Our target is ribonuclease H from Actinomycetota, an enzyme that cuts the RNA strand of RNA–DNA hybrids. The site combines an exposed strand edge with the helices around it.

Target sequence: MSAQRVVVATDGSCLRNPGPGGWAWAAEDGRHGSGGHDNTTNNLMELRAVYELLGAFPEDTPLLIQADSMYVINIFTRWLDGWRAKGWKTTSKKPVLNREAIEMIASRLEGRDIRWEHVKGHAGHVLNERVDTLARAAATAVRDASGAE

We start from this 68-residue minibinder: SDSVWAGMYDVFEVETPAGEIVVVLVRDDPDGGPDAVRVVILLPDGSKRRFRLPSRSLVPRVVEEVIR

Folding the sequences together gives this model.
């Protein structure tokens, strides 16, 4: 049996870095999600989008995850195994940033059929443009929700 | 709740019967019970409504009351 692979984009952005930020994911079939935090970073929102996406689809659904973040792409296609083997230190012996979030994502990735694709931001990629809009709208909403009336 | 994700909002839009867009933000309520949430509703006129609910399952009812 061959399940159809679902194409999904992710994005995260912040109004200031650090500051109010948003994350989003969207699938070609119309499913989507978004959210945010009033004090966060671009990279953490990029990671949150992936975390939320993996929780939104059944474990046996094969996914193609499109991201414009080389940070996300490099972590899950190149760096993660080395970090696990070497105690989560960079080659200069500094702690890897965002380790806890990365470990939570890695746990959700286990046993899943995931492919990754880097896409250029702002190059007319339809799903990437949609998640960019959703993530920025969520960041604005979180900023507006945090202020006093 | 997980400290790296603490304070995270879920954010979604709801269309009113008049066709306007309302933005709903939901997060866990750290001062409430285990299913308690805080809700902020951003209205088209720029005003806000805030709620503390004992359960996330009550969010749809509160949203309906605000937008009707």
């Amino acid at each position: 049996m061959s399940a159809q692979r679902v194409v999904v984009a992710t994005d995260g952005s912040c109004l200031r870095n650090p500051g109010p930020g948003g994350w989003a994911w969207a699938a070609e079939d119309g499913r989507h999600g978004s959210g945010g935090h009033d004090n966060t970073t671009n990279n953490l929102m990029e990671l949150r989008a992936v975390y939320e996406l993996l929780g939104a689809f059944p474990e046996d659904t094969p996914l193609l995850i499109q991201a414009d973040s080389m940070y996300v792409i490099n972590i899950f296609t190149r760096w993660l195994d080395g970090w696990r083997a070497k105690g989560w230190k960079t080659t200069s012996k500094k702690p890897v940033l965002n380790r806890e979030a990365i470990e939570m994502i890695a746990s959700r990735l286990e046993g899943r059929d995931i492919r990754w694709e880097h896409v250029k931001g702002h190059a007319g990629h339809v799903l990437n443009e949609r998640v960019d809009t959703l993530a920025r709208a969520a960041a604005t909403a979180v900023r507006d929700a945090s202020g006093a009336e | 709740s997980d400290s790296v994700w603490a304070g995270m909002y879920d954010v979604f839009e709801v269309e009113t019967p008049a066709g306007e867009i309302v933005v709903v933000l939901v997060r866990d309520d750290p001062d409430g019970g285990p299913d308690a949430v805080r809700v902020v509703i951003l209205l088209p006129d720029g005003s806000k409504r805030r709620f503390r609910l004992p359960s996330r399952s009550l969010v749809p009812r509160v949203v309906e009351e605000v937008i009707r």

Its first strand pairs with the target's Ser34 and Gly36, its opening loop lies against the helices bearing Arg48 and Met104, and its other strands cover the helix ending near Ala145. All structures and outcomes here are model predictions, untested by experiment. Each step mutates the template, the best binder so far, and is compared with it.

## Step 1: V26I

V26I, in the second strand, is predicted to be tolerated. Neither valine nor isoleucine keeps contact with the target, and both suit a strand. We keep the template.

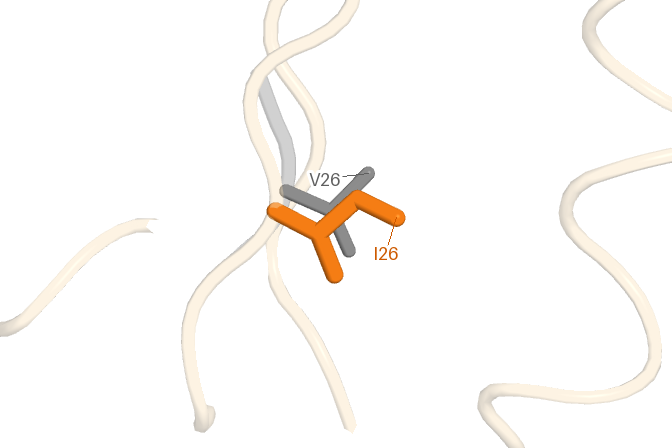
V26I, with no target residue near enough to draw; close-ups show old side chains in gray, new ones in orange and target residues in blue. Throughout, dashed lines are the polar contacts of just the one model drawn; the discussion ignores those that don't recur across predictions.

## Step 2: V40F/L42M

The third-strand pair V40F/L42M is predicted to bind more weakly. Phenylalanine rests on the target's Ala145 as valine did, but methionine keeps only Ala141 and Asp144 of leucine's partners, losing Ala145. The binder's Tyr9 gains the target's Gly36. The larger ring or more flexible chain may fit this helix less well; we cannot separate them.

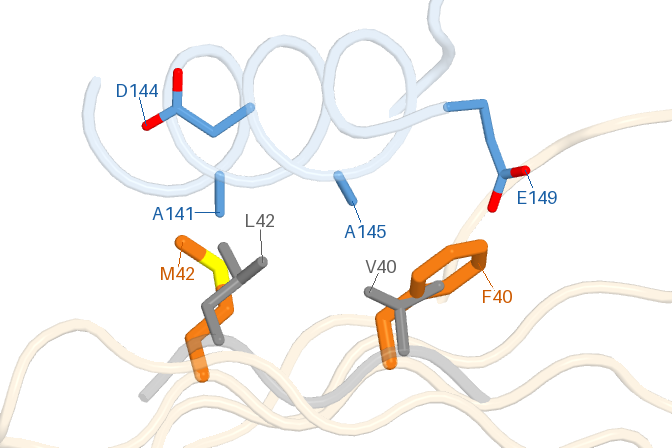
V40F/L42M beside target Ala141, Asp144 and Ala145.

## Step 3: L25F/L42R

With L25F/L42R, in the second and third strands, predicted binding is far weaker. The model cannot place the binder reliably. The two leucines covered the target's Ala141, Val142, Asp144 and Ala145, so a bulky ring and a charge may together be too much for this mostly nonpolar patch.

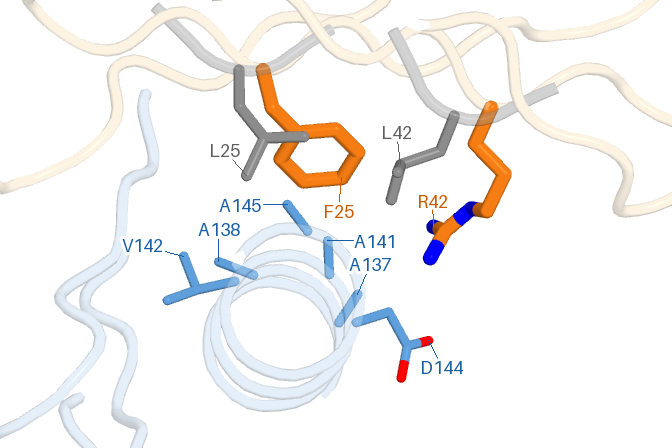
L25F/L42R near target Ala141, Val142, Asp144 and Ala145.

## Step 4: A6L/L42F/K48Q

A6L/L42F/K48Q leaves predicted binding about the same, and the template stays. Loop position 6 still hydrogen-bonds to the target's His37 through its backbone. Phenylalanine at 42 lies on the target's Asp144 and Ala145, giving up Ala141. In the fourth strand, glutamine loses lysine's hydrogen bonds to the backbone of target Asp144 and Gly147. Those bonds appear dispensable, at least in this combination.

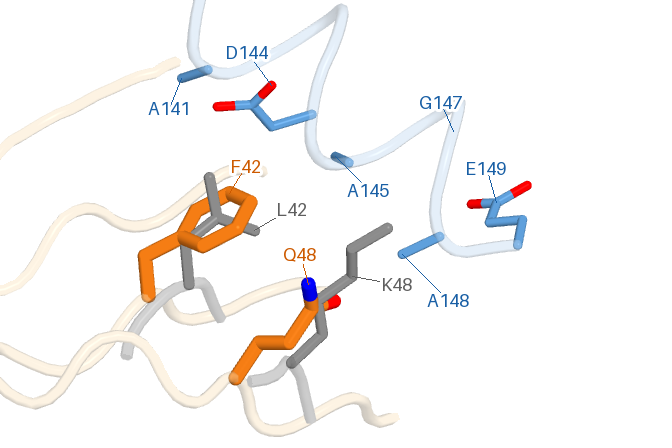
L42F/K48Q along the target from Ala141 to Glu149.

## Step 5: D10H

D10H, in the first strand, is predicted to be advantageous. The aspartate sat close to the target's Glu52, negative charge against negative charge. Histidine hydrogen-bonds to that glutamate and packs against both it and the target's Trp23. Trading repulsion for a complementary partner probably explains the gain, even though the binder's Val11 loses target Ala138. This becomes the template.

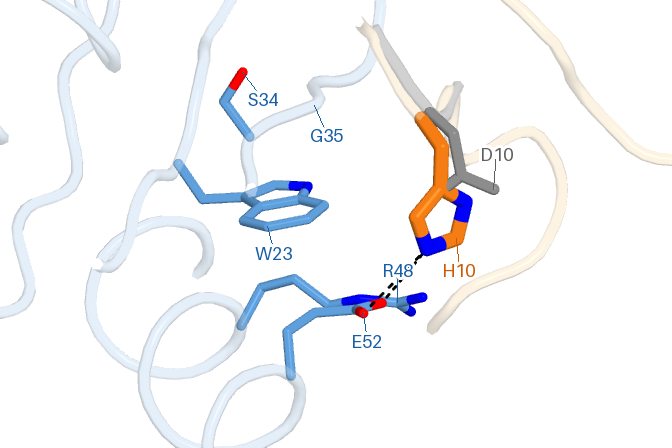
D10H with target Trp23, Arg48 and Glu52.

## Step 6: Y9W

Next door, Y9W makes no appreciable difference to predicted binding. Tryptophan preserves tyrosine's backbone pairing with the target's Gly36 and its contact with Val142, and also packs against Gly36. There seems to be room for the larger ring, but we keep tyrosine in the template.

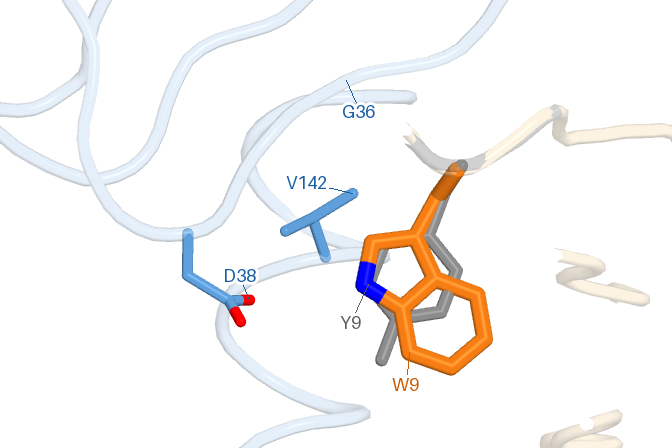
Y9W among target Gly36, Asp38 and Val142.

## Step 7: V4I/V11G/L42A

V4I/V11G/L42A is predicted to be severely damaging, and no dependable complex emerges. The binder's Val4 touched target Glu100 and Ala101, Val11 paired with Ser34 and lay on Gly35, and Leu42 covered the helix at Ala141. Glycine may loosen the pairing strand while alanine removes packing, though neither is tested alone.

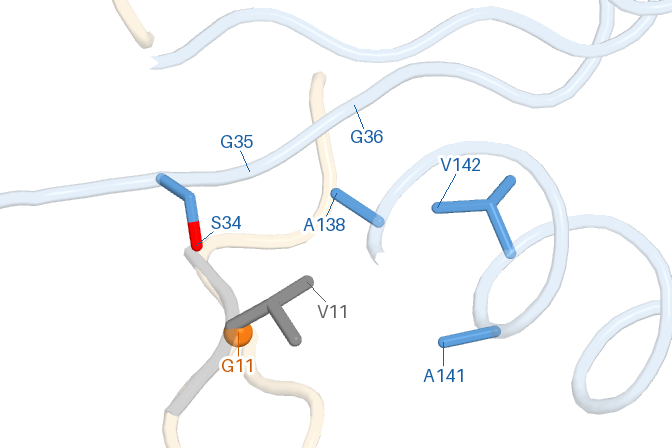
V11G, laid onto the template's pose, near target Ser34, Gly35 and Ala138.

## Step 8: V40T

The model predicts that V40T is tolerated. Threonine has valine's branched shape and sits on the target's Ala145 in the same way, so this third-strand position can apparently accept a hydroxyl. The template is unchanged.

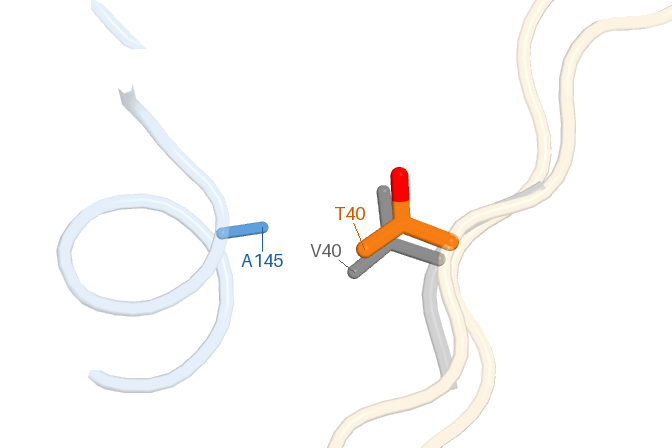
V40T against target Ala145.

## Step 9: S3T/G7N/M8F

Three loop mutations, S3T/G7N/M8F, are predicted to bind much more weakly. Positions 3 and 7 hardly engage the target before or after. Phenylalanine keeps methionine's target partners, Gly36, His37, Met45 and Arg48, and adds Trp23. However, the binder's Val4 leaves target Glu100 and Ala101, and its Ala6 loses the hydrogen bond to His37. A rigid ring, or the loss of a flexible glycine, may shift the loop.

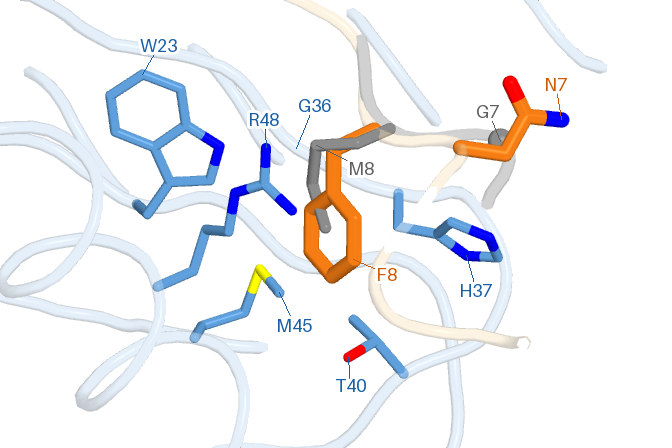
G7N/M8F with target Trp23, His37, Met45 and Arg48.

## Step 10: L25A

L25A, in the second strand, is predicted to be tolerated. Leucine covered the target's Ala141, Val142 and Ala145, whereas alanine only grazes Ala145. The binder's Tyr9 now reaches Ala145 as Leu42 loses it, which may partly compensate. Leucine stays in the template.

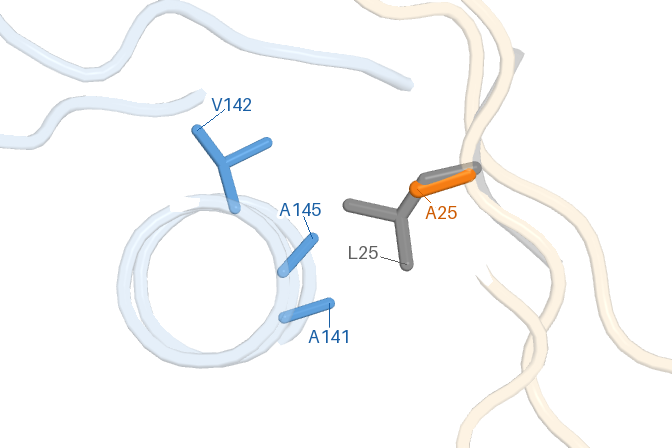
L25A facing target Ala141, Val142 and Ala145.

## Step 11: D2N/Y9W

For D2N/Y9W, predicted binding is essentially unchanged. Position 2, in the opening loop, stays clear of the target with or without its charge. Tryptophan again adds packing on the target's Gly36, again without benefit, and neither mutation is kept.

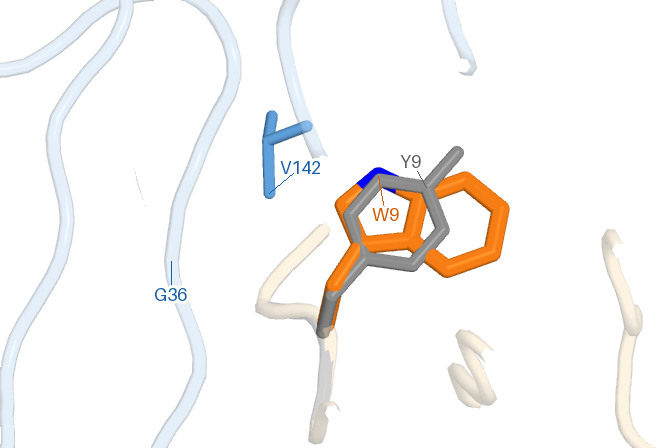
Y9W with target Gly36 and Val142.

## Step 12: V40L/L42Y

V40L/L42Y is predicted to be strongly damaging. Position 40 still touches the target's Ala145, but tyrosine at 42 loses all of leucine's contacts. The binder's Lys48 and Arg50 also lose hydrogen bonds to the backbone of target Gly147 and Ala145, respectively. Since phenylalanine was accepted at 42, ring size alone is an unlikely cause; the hydroxyl or the change at 40 may matter.

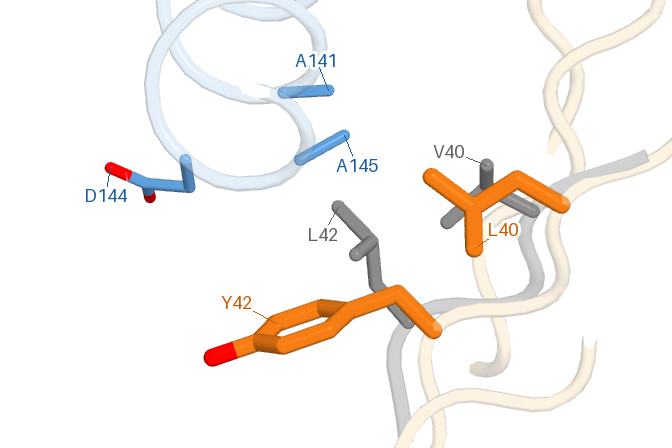
V40L/L42Y near target Ala141, Asp144 and Ala145.

## Step 13: Y9A/V11A/L42A

Three alanines, Y9A/V11A/L42A, give far weaker predicted binding, with no trustworthy placement of the binder. The original side chains lay on the target's Val142, Gly35 and the helix around Ala141. Alanine can still form backbone hydrogen bonds, so the result suggests that strand pairing needs side-chain support.

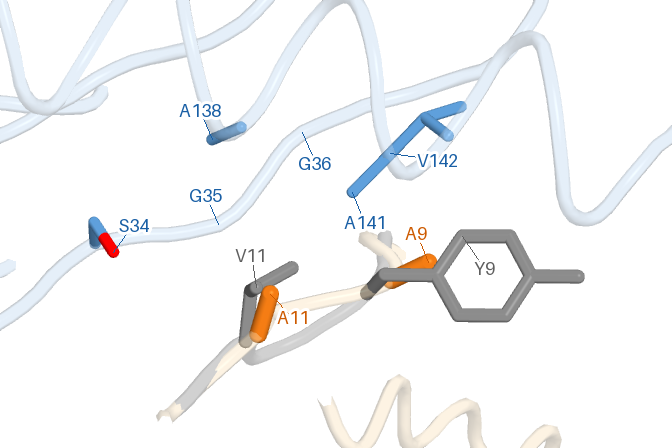
Y9A/V11A, laid onto the template's pose, near target Ser34, Gly35, Gly36 and Val142.

## Step 14: G7V/V40I/L42K

G7V/V40I/L42K is predicted to bind much more weakly. Isoleucine keeps the target's Ala145, while lysine exchanges leucine's packing for a salt bridge to Asp144. In the loop, valine only brushes target His37, and the binder's Val4 and Ala6 lose Glu100 and His37, as when Gly7 was last replaced. The salt bridge apparently cannot offset the combined losses.

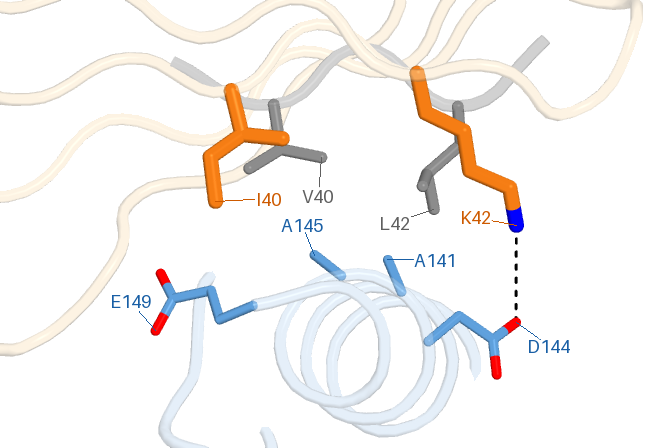
V40I/L42K beside target Ala141, Asp144 and Ala145.

## Step 15: D2N/R38E

D2N/R38E is predicted to bind more tightly, and becomes the template. Neither the loop position nor the third-strand position holds a contact with the target, before or after. The binder's Lys48 gains a hydrogen bond to the backbone of target Ala145, but the contacts offer no direct explanation. D2N brought no gain in step 11, which hints at R38E without isolating it.

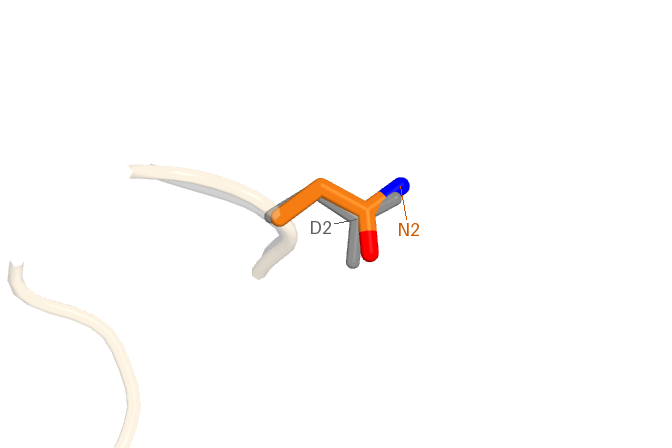
D2N, with no target residue near enough to draw.

## Step 16: V4P/Y9W/I21T

The prediction for V4P/Y9W/I21T is that it is tolerated. Proline keeps the target's Glu100 and Ala101 but loses Leu44, tryptophan adds packing on Gly36, and second-strand position 21 stays off the interface. A salt bridge appears between binder Arg27 and target Asp38, with no net gain, so the template stands.

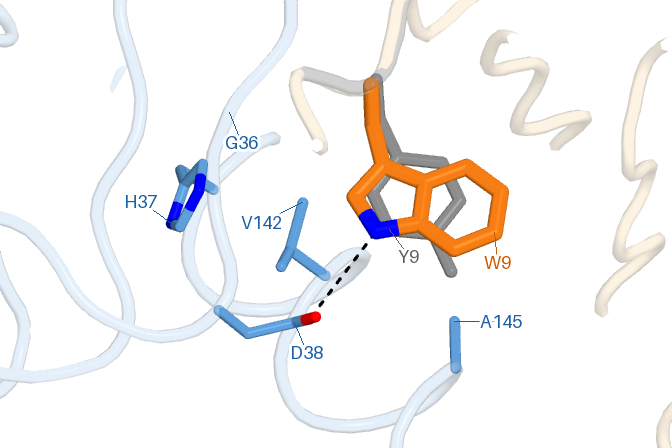
Y9W near target Gly36, Asp38 and Val142.

## Step 17: S3N/W5E/K48Q

S3N/W5E/K48Q is predicted to be severely damaging, leaving the binder's position unresolved. The loop's Trp5 nestled among target Leu44, Leu47, Arg48, Tyr51, Ala101 and Met104. A charged glutamate is a poor match for that largely hydrophobic pocket. Because the binder's Ser3 scarcely touched the target and K48Q appeared in a tolerated variant, W5E is the likeliest cause.

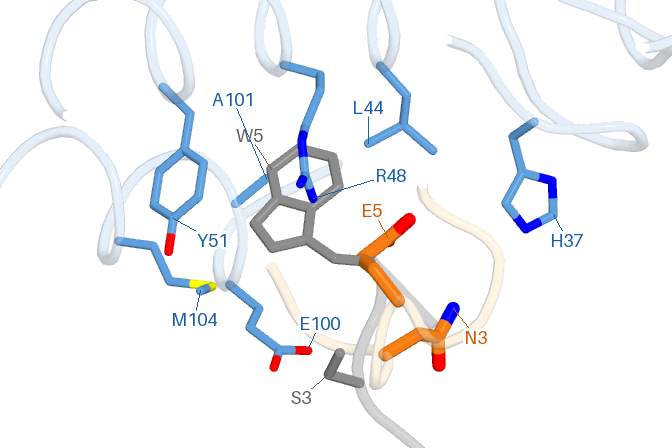
S3N/W5E, laid onto the template's pose, near target Leu44, Arg48, Tyr51 and Met104.

## Step 18: Y9W/E15R/V26I

Y9W/E15R/V26I is predicted to be advantageous, and we carry all three forward. Tryptophan packs on the target's Gly36 and Val142, while strand positions 15 and 26 remain off the interface. The binder's Asn2 gains target Met104 and its Arg27 pairs with Asp38, though its Val4 loses Ala101 and Leu42 loses Ala145. Y9W and V26I were each neutral alone, so the gain may come from E15R or from the combination.

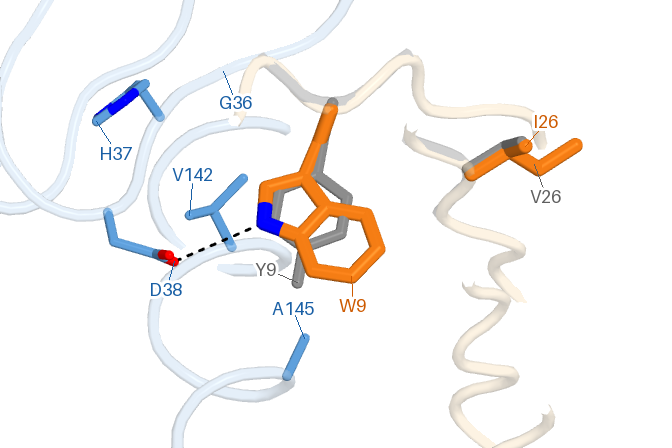
Y9W/V26I with target Gly36, Asp38 and Val142.

## Step 19: M8E/L42N

With M8E/L42N, the binder is predicted to bind far more weakly. In the loop, glutamate forms a salt bridge with the target's Arg48 and hydrogen bonds to Trp23 and Gly36, but abandons methionine's packing on His37 and Met45. Asparagine at 42 only skims target Ala141 and Asp144, and the binder's Lys48 loses much of its hold. The new polar bonds probably fail to repay the lost nonpolar contact.

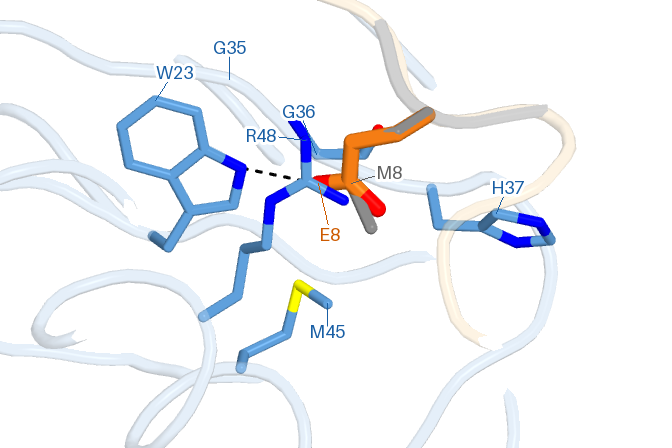
M8E with target Trp23, Gly36, Met45 and Arg48.

## What the predictions favor

The best design comes from step 18 and carries D2N/Y9W/D10H/E15R/V26I/R38E. It is predicted to bind much more tightly than the starting design, with a confidently modelled interface.

Final sequence: SNSVWAGMWHVFEVRTPAGEIVVVLIRDDPDGGPDAVEVVILLPDGSKRRFRLPSRSLVPRVVEEVIR

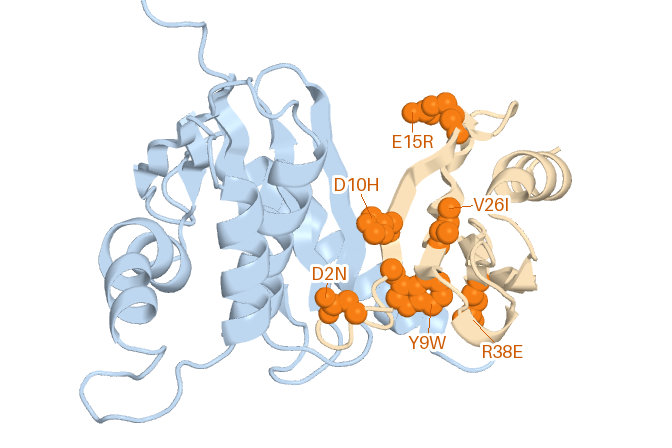
The final complex, with the target pale blue, the binder pale orange and side chains that differ from the start as orange spheres.

The predictions favor a binder strand paired with the target's Ser34 and Gly36, carrying tyrosine or tryptophan at 9, histidine at 10 and valine at 11. The clearest lesson is at 10, where a ring that can hydrogen-bond to target Glu52 does better than an acid.

In the binder's loop, they favor tryptophan at 5 for the hydrophobic pocket, glycine at 7 and methionine at 8. Against the target's last helix, they favor leucine at binder position 42, with phenylalanine accepted in one combination, and valine or threonine at 40. The binder's Lys48 and Arg50 bond to that helix's end, although Lys48, like Leu25, appears replaceable.

Avoid charged or polar residues at 5, 8 and 42, and avoid shrinking several interface side chains at once. That advice rests on combined mutations, but it is consistent: even new salt bridges do not rescue predicted binding when the packing beneath them is lost.